A binder for this site on a bacterial polymerase beta nucleotidyltransferase domain-containing protein faces a mixed surface: it must cover oily helical patches while accommodating the charged side chains beside them. The candidate is a 66-residue helical minibinder. All structures and effects on binding here are computed, not measured.

Target: MKISPVSLKPDNTDLQKIAQKYDLRIILLFGSAVSAKLYRQSDIDIAVLAPKSELGLKDYCDLLFDLQKLFPGREVDLALLNRADPLFLKKIMENCELLYGHPRELAQLKIYAFKRYVDHQRYFDLEKKFARGFIKRNLGAG

Starting binder: DEEKEKKKERLAKFIAAKSKRLERKSRRLERAIKDGDEEAAEDLLFSASNLIEQIEKLIEFLKELQ

Substitutions are in the binder, and each mutant is compared with the parent sequence, the best design so far.

## Mutant 1

Q: Would E42F/F61A bind more strongly or more weakly?

A: More weakly, the prediction says. F42 trades a salt bridge with target K91 for packing on A131. In the same helix, alanine keeps target L57 but loses the ring's contacts with K58 and C61. Either loss could matter.

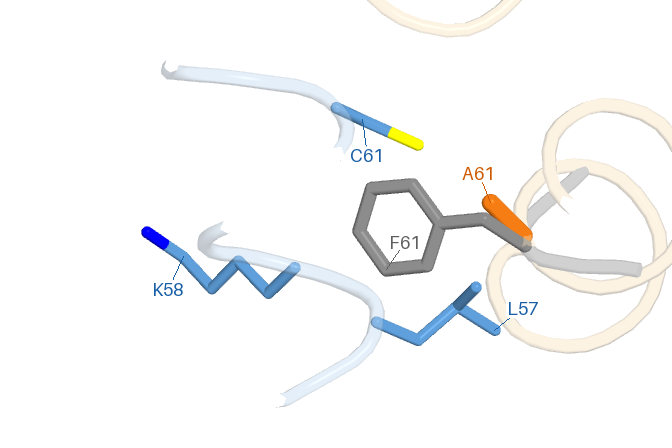
F61A beside target L57, K58 and C61, with the old side chain gray, the new orange and the target blue. Each close-up shows one of several predicted models, with close polar atoms joined by dashes; the discussion ignores those that don't recur across predictions.

## Mutant 2

Q: Does F46H gain or lose affinity?

A: It is predicted to lose a great deal. Phenylalanine packs against target F30, F88 and K91. Histidine keeps F88, meets L87 and hydrogen-bonds to D85, but leaves F30 and K91. A polar ring probably suits this aromatic patch poorly.

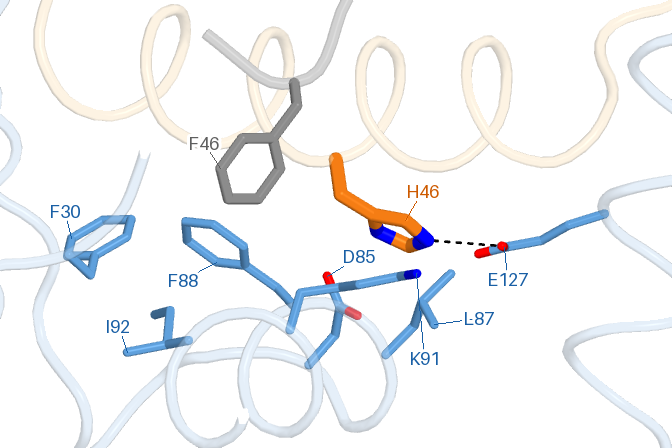
F46H with target F30, D85, L87, F88 and K91.

## Mutant 3

Q: What does R10K do to affinity?

A: It leaves predicted affinity about the same. Lysine still lies against target F65, near the like charge of K69. Arginine's hydrogen bond to the F65 backbone disappears and seems dispensable. The parent stays.

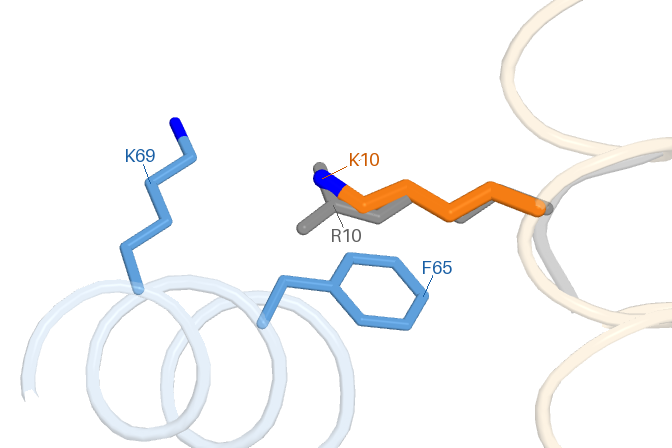
R10K with target F65 and K69.

## Mutant 4

Q: Is R10K/E56T a stronger or weaker candidate?

A: Stronger, as modelled, and it becomes the parent sequence. K10 behaves as before. Since R10K alone is neutral, the gain points to E56T or the pairing. Neither residue at 56 touches the target steadily, so contacts do not explain it.

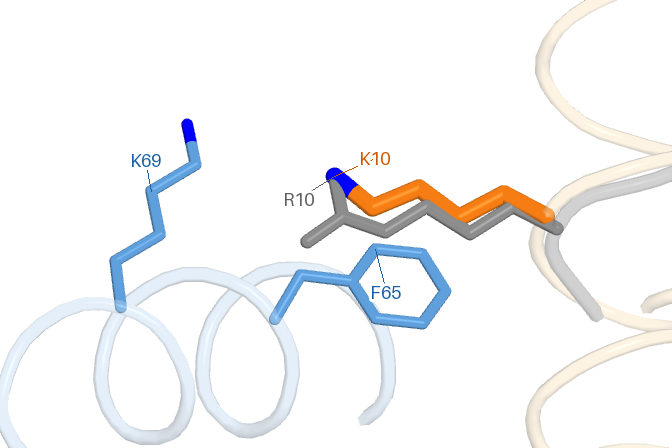
R10K, from the double mutant, with target F65 and K69.

## Mutant 5

Q: Is affinity gained or lost with K18Q/N50K?

A: Predicted affinity falls sharply. Glutamine gives up K18's salt bridges to target E75 and D77 and its hydrogen bond to the V76 backbone. K50 packs on target F88 as asparagine does, while binder K7 loses target D62. Lost charge pairing is a plausible cause, though neither substitution is isolated.

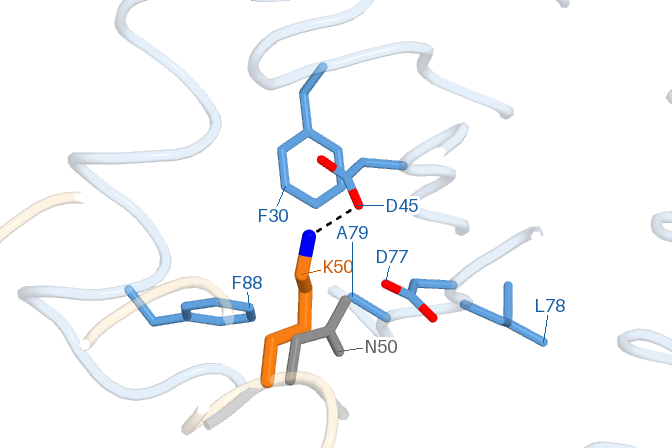
N50K with target F30, D45, D77 and F88.

## Mutant 6

Q: How does A40K/E64D affect affinity?

A: It reduces computed affinity. Position 40 has no lasting target contact either way, and both acids at 64 only graze target L57. The contacts offer no explanation.

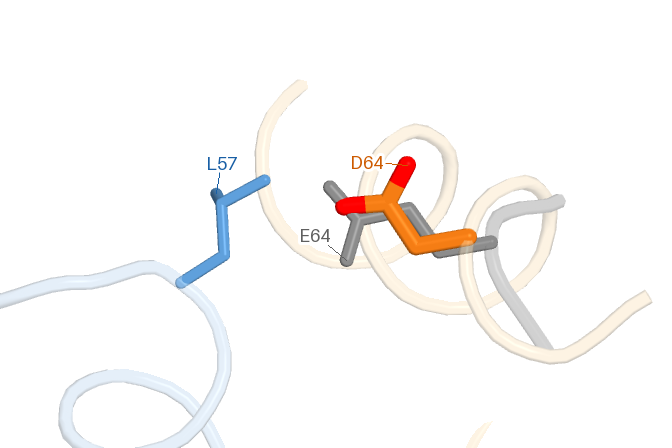
E64D with target L57.

## Mutant 7

Q: Would K7H bind more strongly or more weakly?

A: Far more weakly, by prediction. In the first helix, lysine forms a salt bridge with target D62, despite nearby K58. Shorter, mostly uncharged histidine hardly reaches D62, suggesting that the bridge outweighs the repulsion.

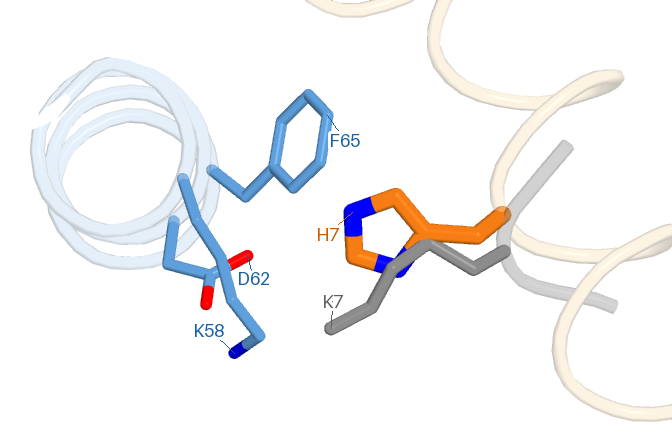
K7H with target K58, D62 and F65.

## Mutant 8

Q: Does L58M gain or lose affinity?

A: Neither; modelled affinity is conserved. Both side chains rest on target C61 and L64, so similar hydrophobic bulk seems sufficient. Leucine stays.

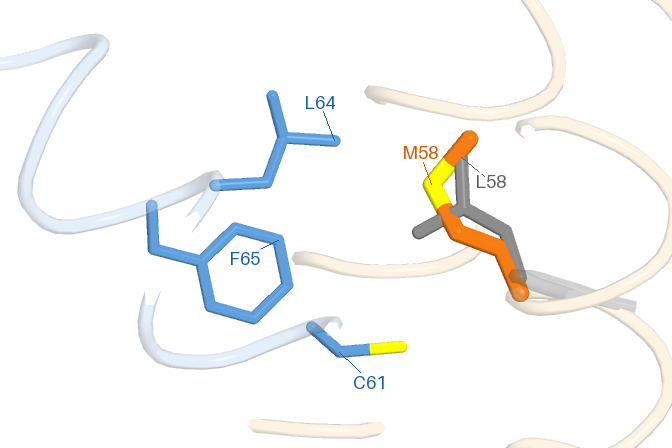
L58M with target C61, L64 and F65.

## Mutant 9

Q: What does Q54N/F61I do to affinity?

A: It lowers predicted affinity. Asparagine keeps the packing on target D77 and L78 and the L78 backbone hydrogen bond, but bonds to Y60 instead of D77. Isoleucine holds target L57 and C61 and loses K58. Either smaller side chain may be responsible.

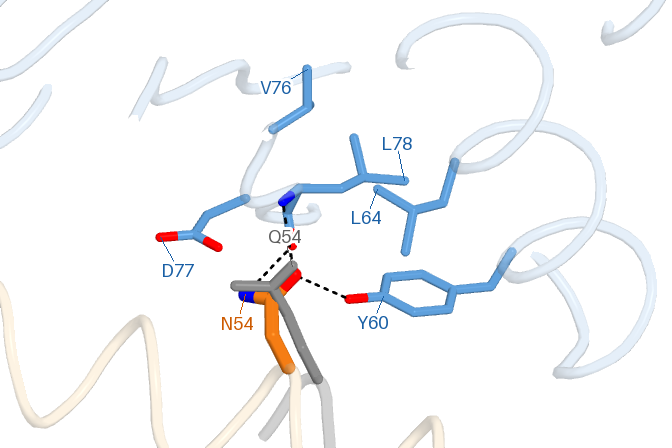
Q54N with target Y60, D77 and L78.

## Mutant 10

Q: Is D43Q/K57W a stronger or weaker candidate?

A: Much weaker, as computed. Neutralizing binder D43 removes its salt bridge to target K91. Tryptophan keeps lysine's packing on target L57 and Y60 and adds L80 and R83. The wider contact either fails to compensate or is itself unfavorable.

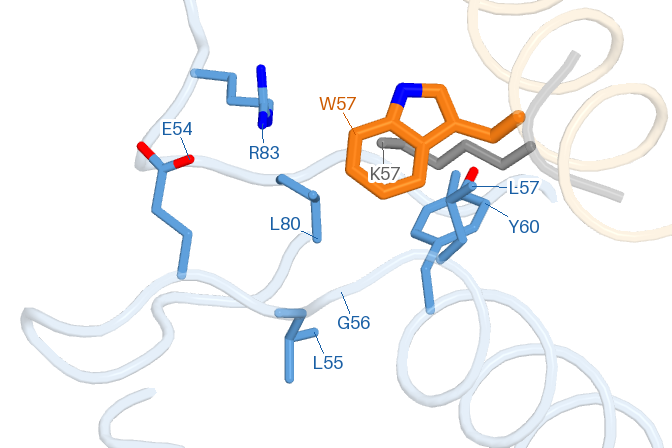
K57W with target L57, Y60, L80 and R83.

## Mutant 11

Q: Is affinity gained or lost with L51N/K57F?

A: A large loss is predicted. F57 reaches the same target residues as tryptophan, and position 51 only brushes target D77 either way. Binder R21 loses its bridges to E75 and D77, and F46 leaves target F30. The ring may shift the binder, or polar N51 may disturb its fold.

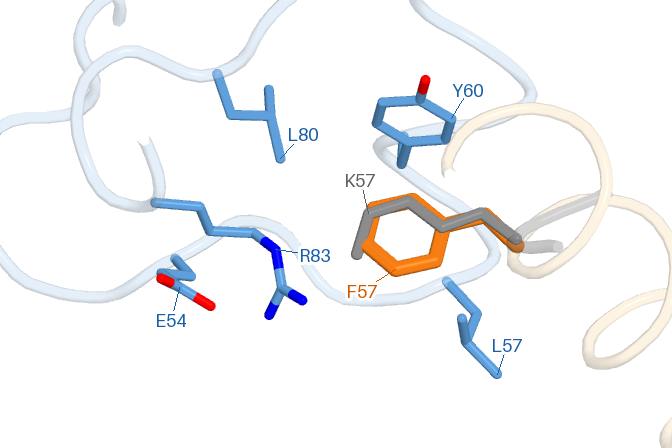
K57F with target L57, Y60, L80 and R83.

## Mutant 12

Q: How does F61Y affect affinity?

A: It raises predicted affinity and joins the parent sequence. Tyrosine keeps phenylalanine's packing on target L57, K58 and C61. Its hydroxyl may suit a partly exposed edge, but no new contact accounts for the gain.

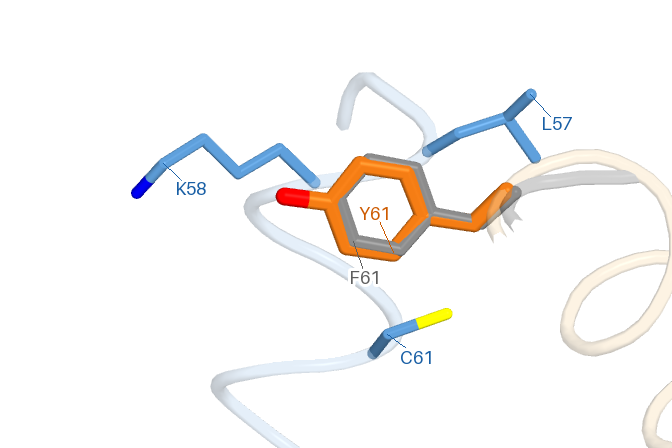
F61Y with target L57, K58 and C61.

## Mutant 13

Q: Would Q54M/K57I bind more strongly or more weakly?

A: Much more weakly, in the prediction. Methionine packs on target L64, D77 and L78 but lacks glutamine's hydrogen bonds to D77 and the L78 backbone. Isoleucine keeps target Y60 and loses L57. These neighboring losses may compound.

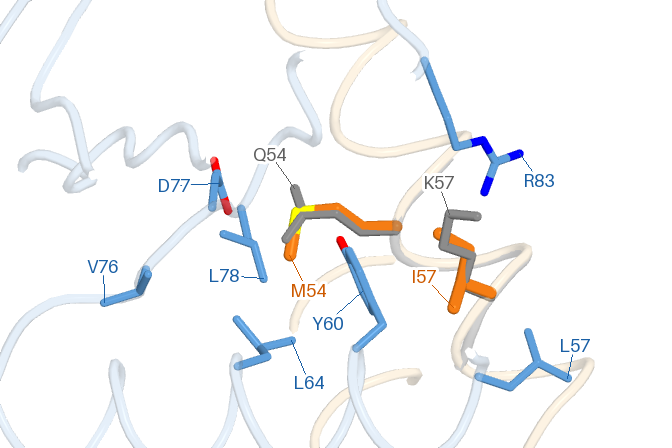
Q54M/K57I with target L57, Y60, L64, D77 and L78.

## Mutant 14

Q: Does F46H gain or lose affinity in the current parent?

A: It loses predicted affinity, less steeply than before. Histidine again leaves target F30 and K91, packing on L87 and F88. New contacts from binder N50 to the target's L78 backbone and A79 may soften the loss.

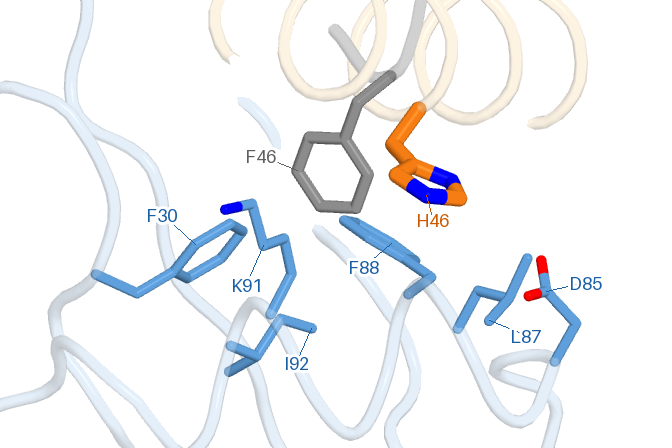
F46H with target F30, L87, F88 and K91.

## Mutant 15

Q: What does R21L do to affinity?

A: It greatly reduces computed affinity. Arginine forms salt bridges with target D43, E75 and D77; leucine merely skims D43, and binder F46 slips off target F30. This acidic cluster apparently needs a positive partner.

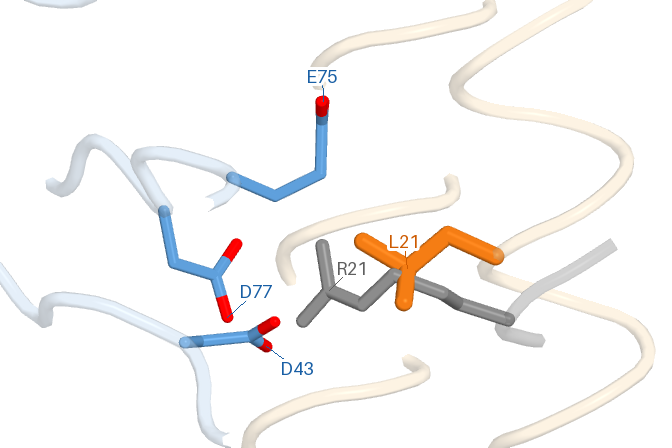
R21L with target D43, E75 and D77.

## Mutant 16

Q: Is S49R/K57I a stronger or weaker candidate?

A: Neither; it is predicted to be equivalent, so the parent stays. I57 again keeps only target Y60. Where serine has no steady contact, R49 bridges to target D85, and binder E53 pairs with target R83. These bridges may offset a cost, or K57I may be mild without Q54M.

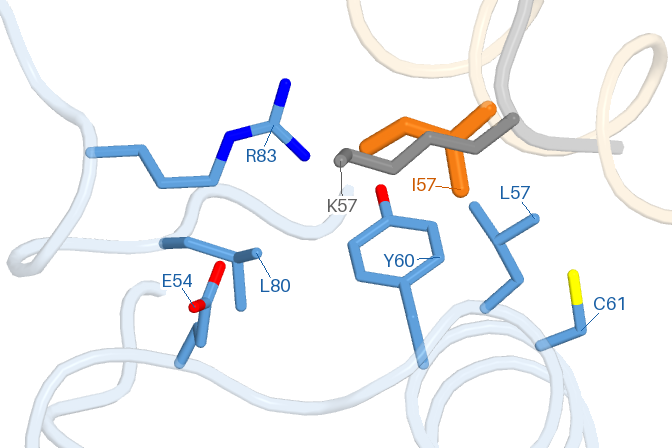
K57I with target L57, Y60 and R83.

## Mutant 17

Q: Is affinity gained or lost with R21K/Q54M?

A: Neither; expected affinity holds, and the parent stays. Lysine loses target E75 but keeps bridges to D43 and D77, consistent with charge mattering here. M54 again trades hydrogen bonds for packing on target L64, while binder N50 picks up the L78 backbone bond, perhaps compensating. Q54M is thus tolerated in this pairing.

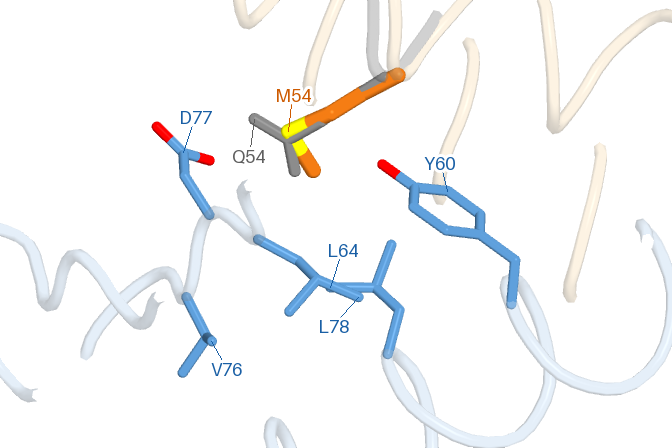
Q54M with target L64, D77 and L78.

## The resulting design

The best design carries R10K/E56T/F61Y. It is predicted to bind better than the start, with a confidently modelled interface.

Final binder: DEEKEKKKEKLAKFIAAKSKRLERKSRRLERAIKDGDEEAAEDLLFSASNLIEQITKLIEYLKELQ

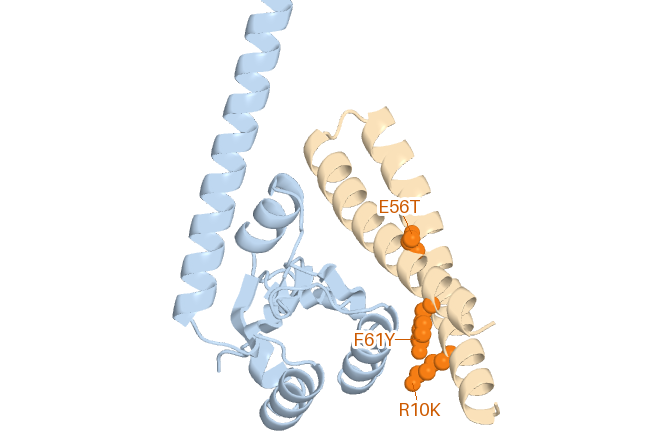
The final complex, with the target pale blue, the binder pale orange and the changed side chains as orange spheres.

## What this target wants

The predictions favor positive side chains facing the target's acids: binder K7 at D62, and arginine or possibly lysine at 21 for D43, E75 and D77. Keeping binder K18 at that cluster and binder D43 opposite target K91 also looks prudent, though the evidence comes from double mutants.

For packing, they favor phenylalanine at 46 against target F30 and F88, tyrosine at 61 against L57, K58 and C61, and leucine or methionine at 58. Binder L11 and F14 cover target F65 but are untested. Lysine or arginine serves at 10, Q54 supplies hydrogen bonds at the target's D77–L78 strand, and T56 accompanies a gain without steady contact.

The predictions argue against uncharged residues at 7 or 21, histidine at 46, and Q54M combined with K57I. Aromatic rings at 57 and smaller side chains at 61 are also suspect, although each appears only alongside another substitution.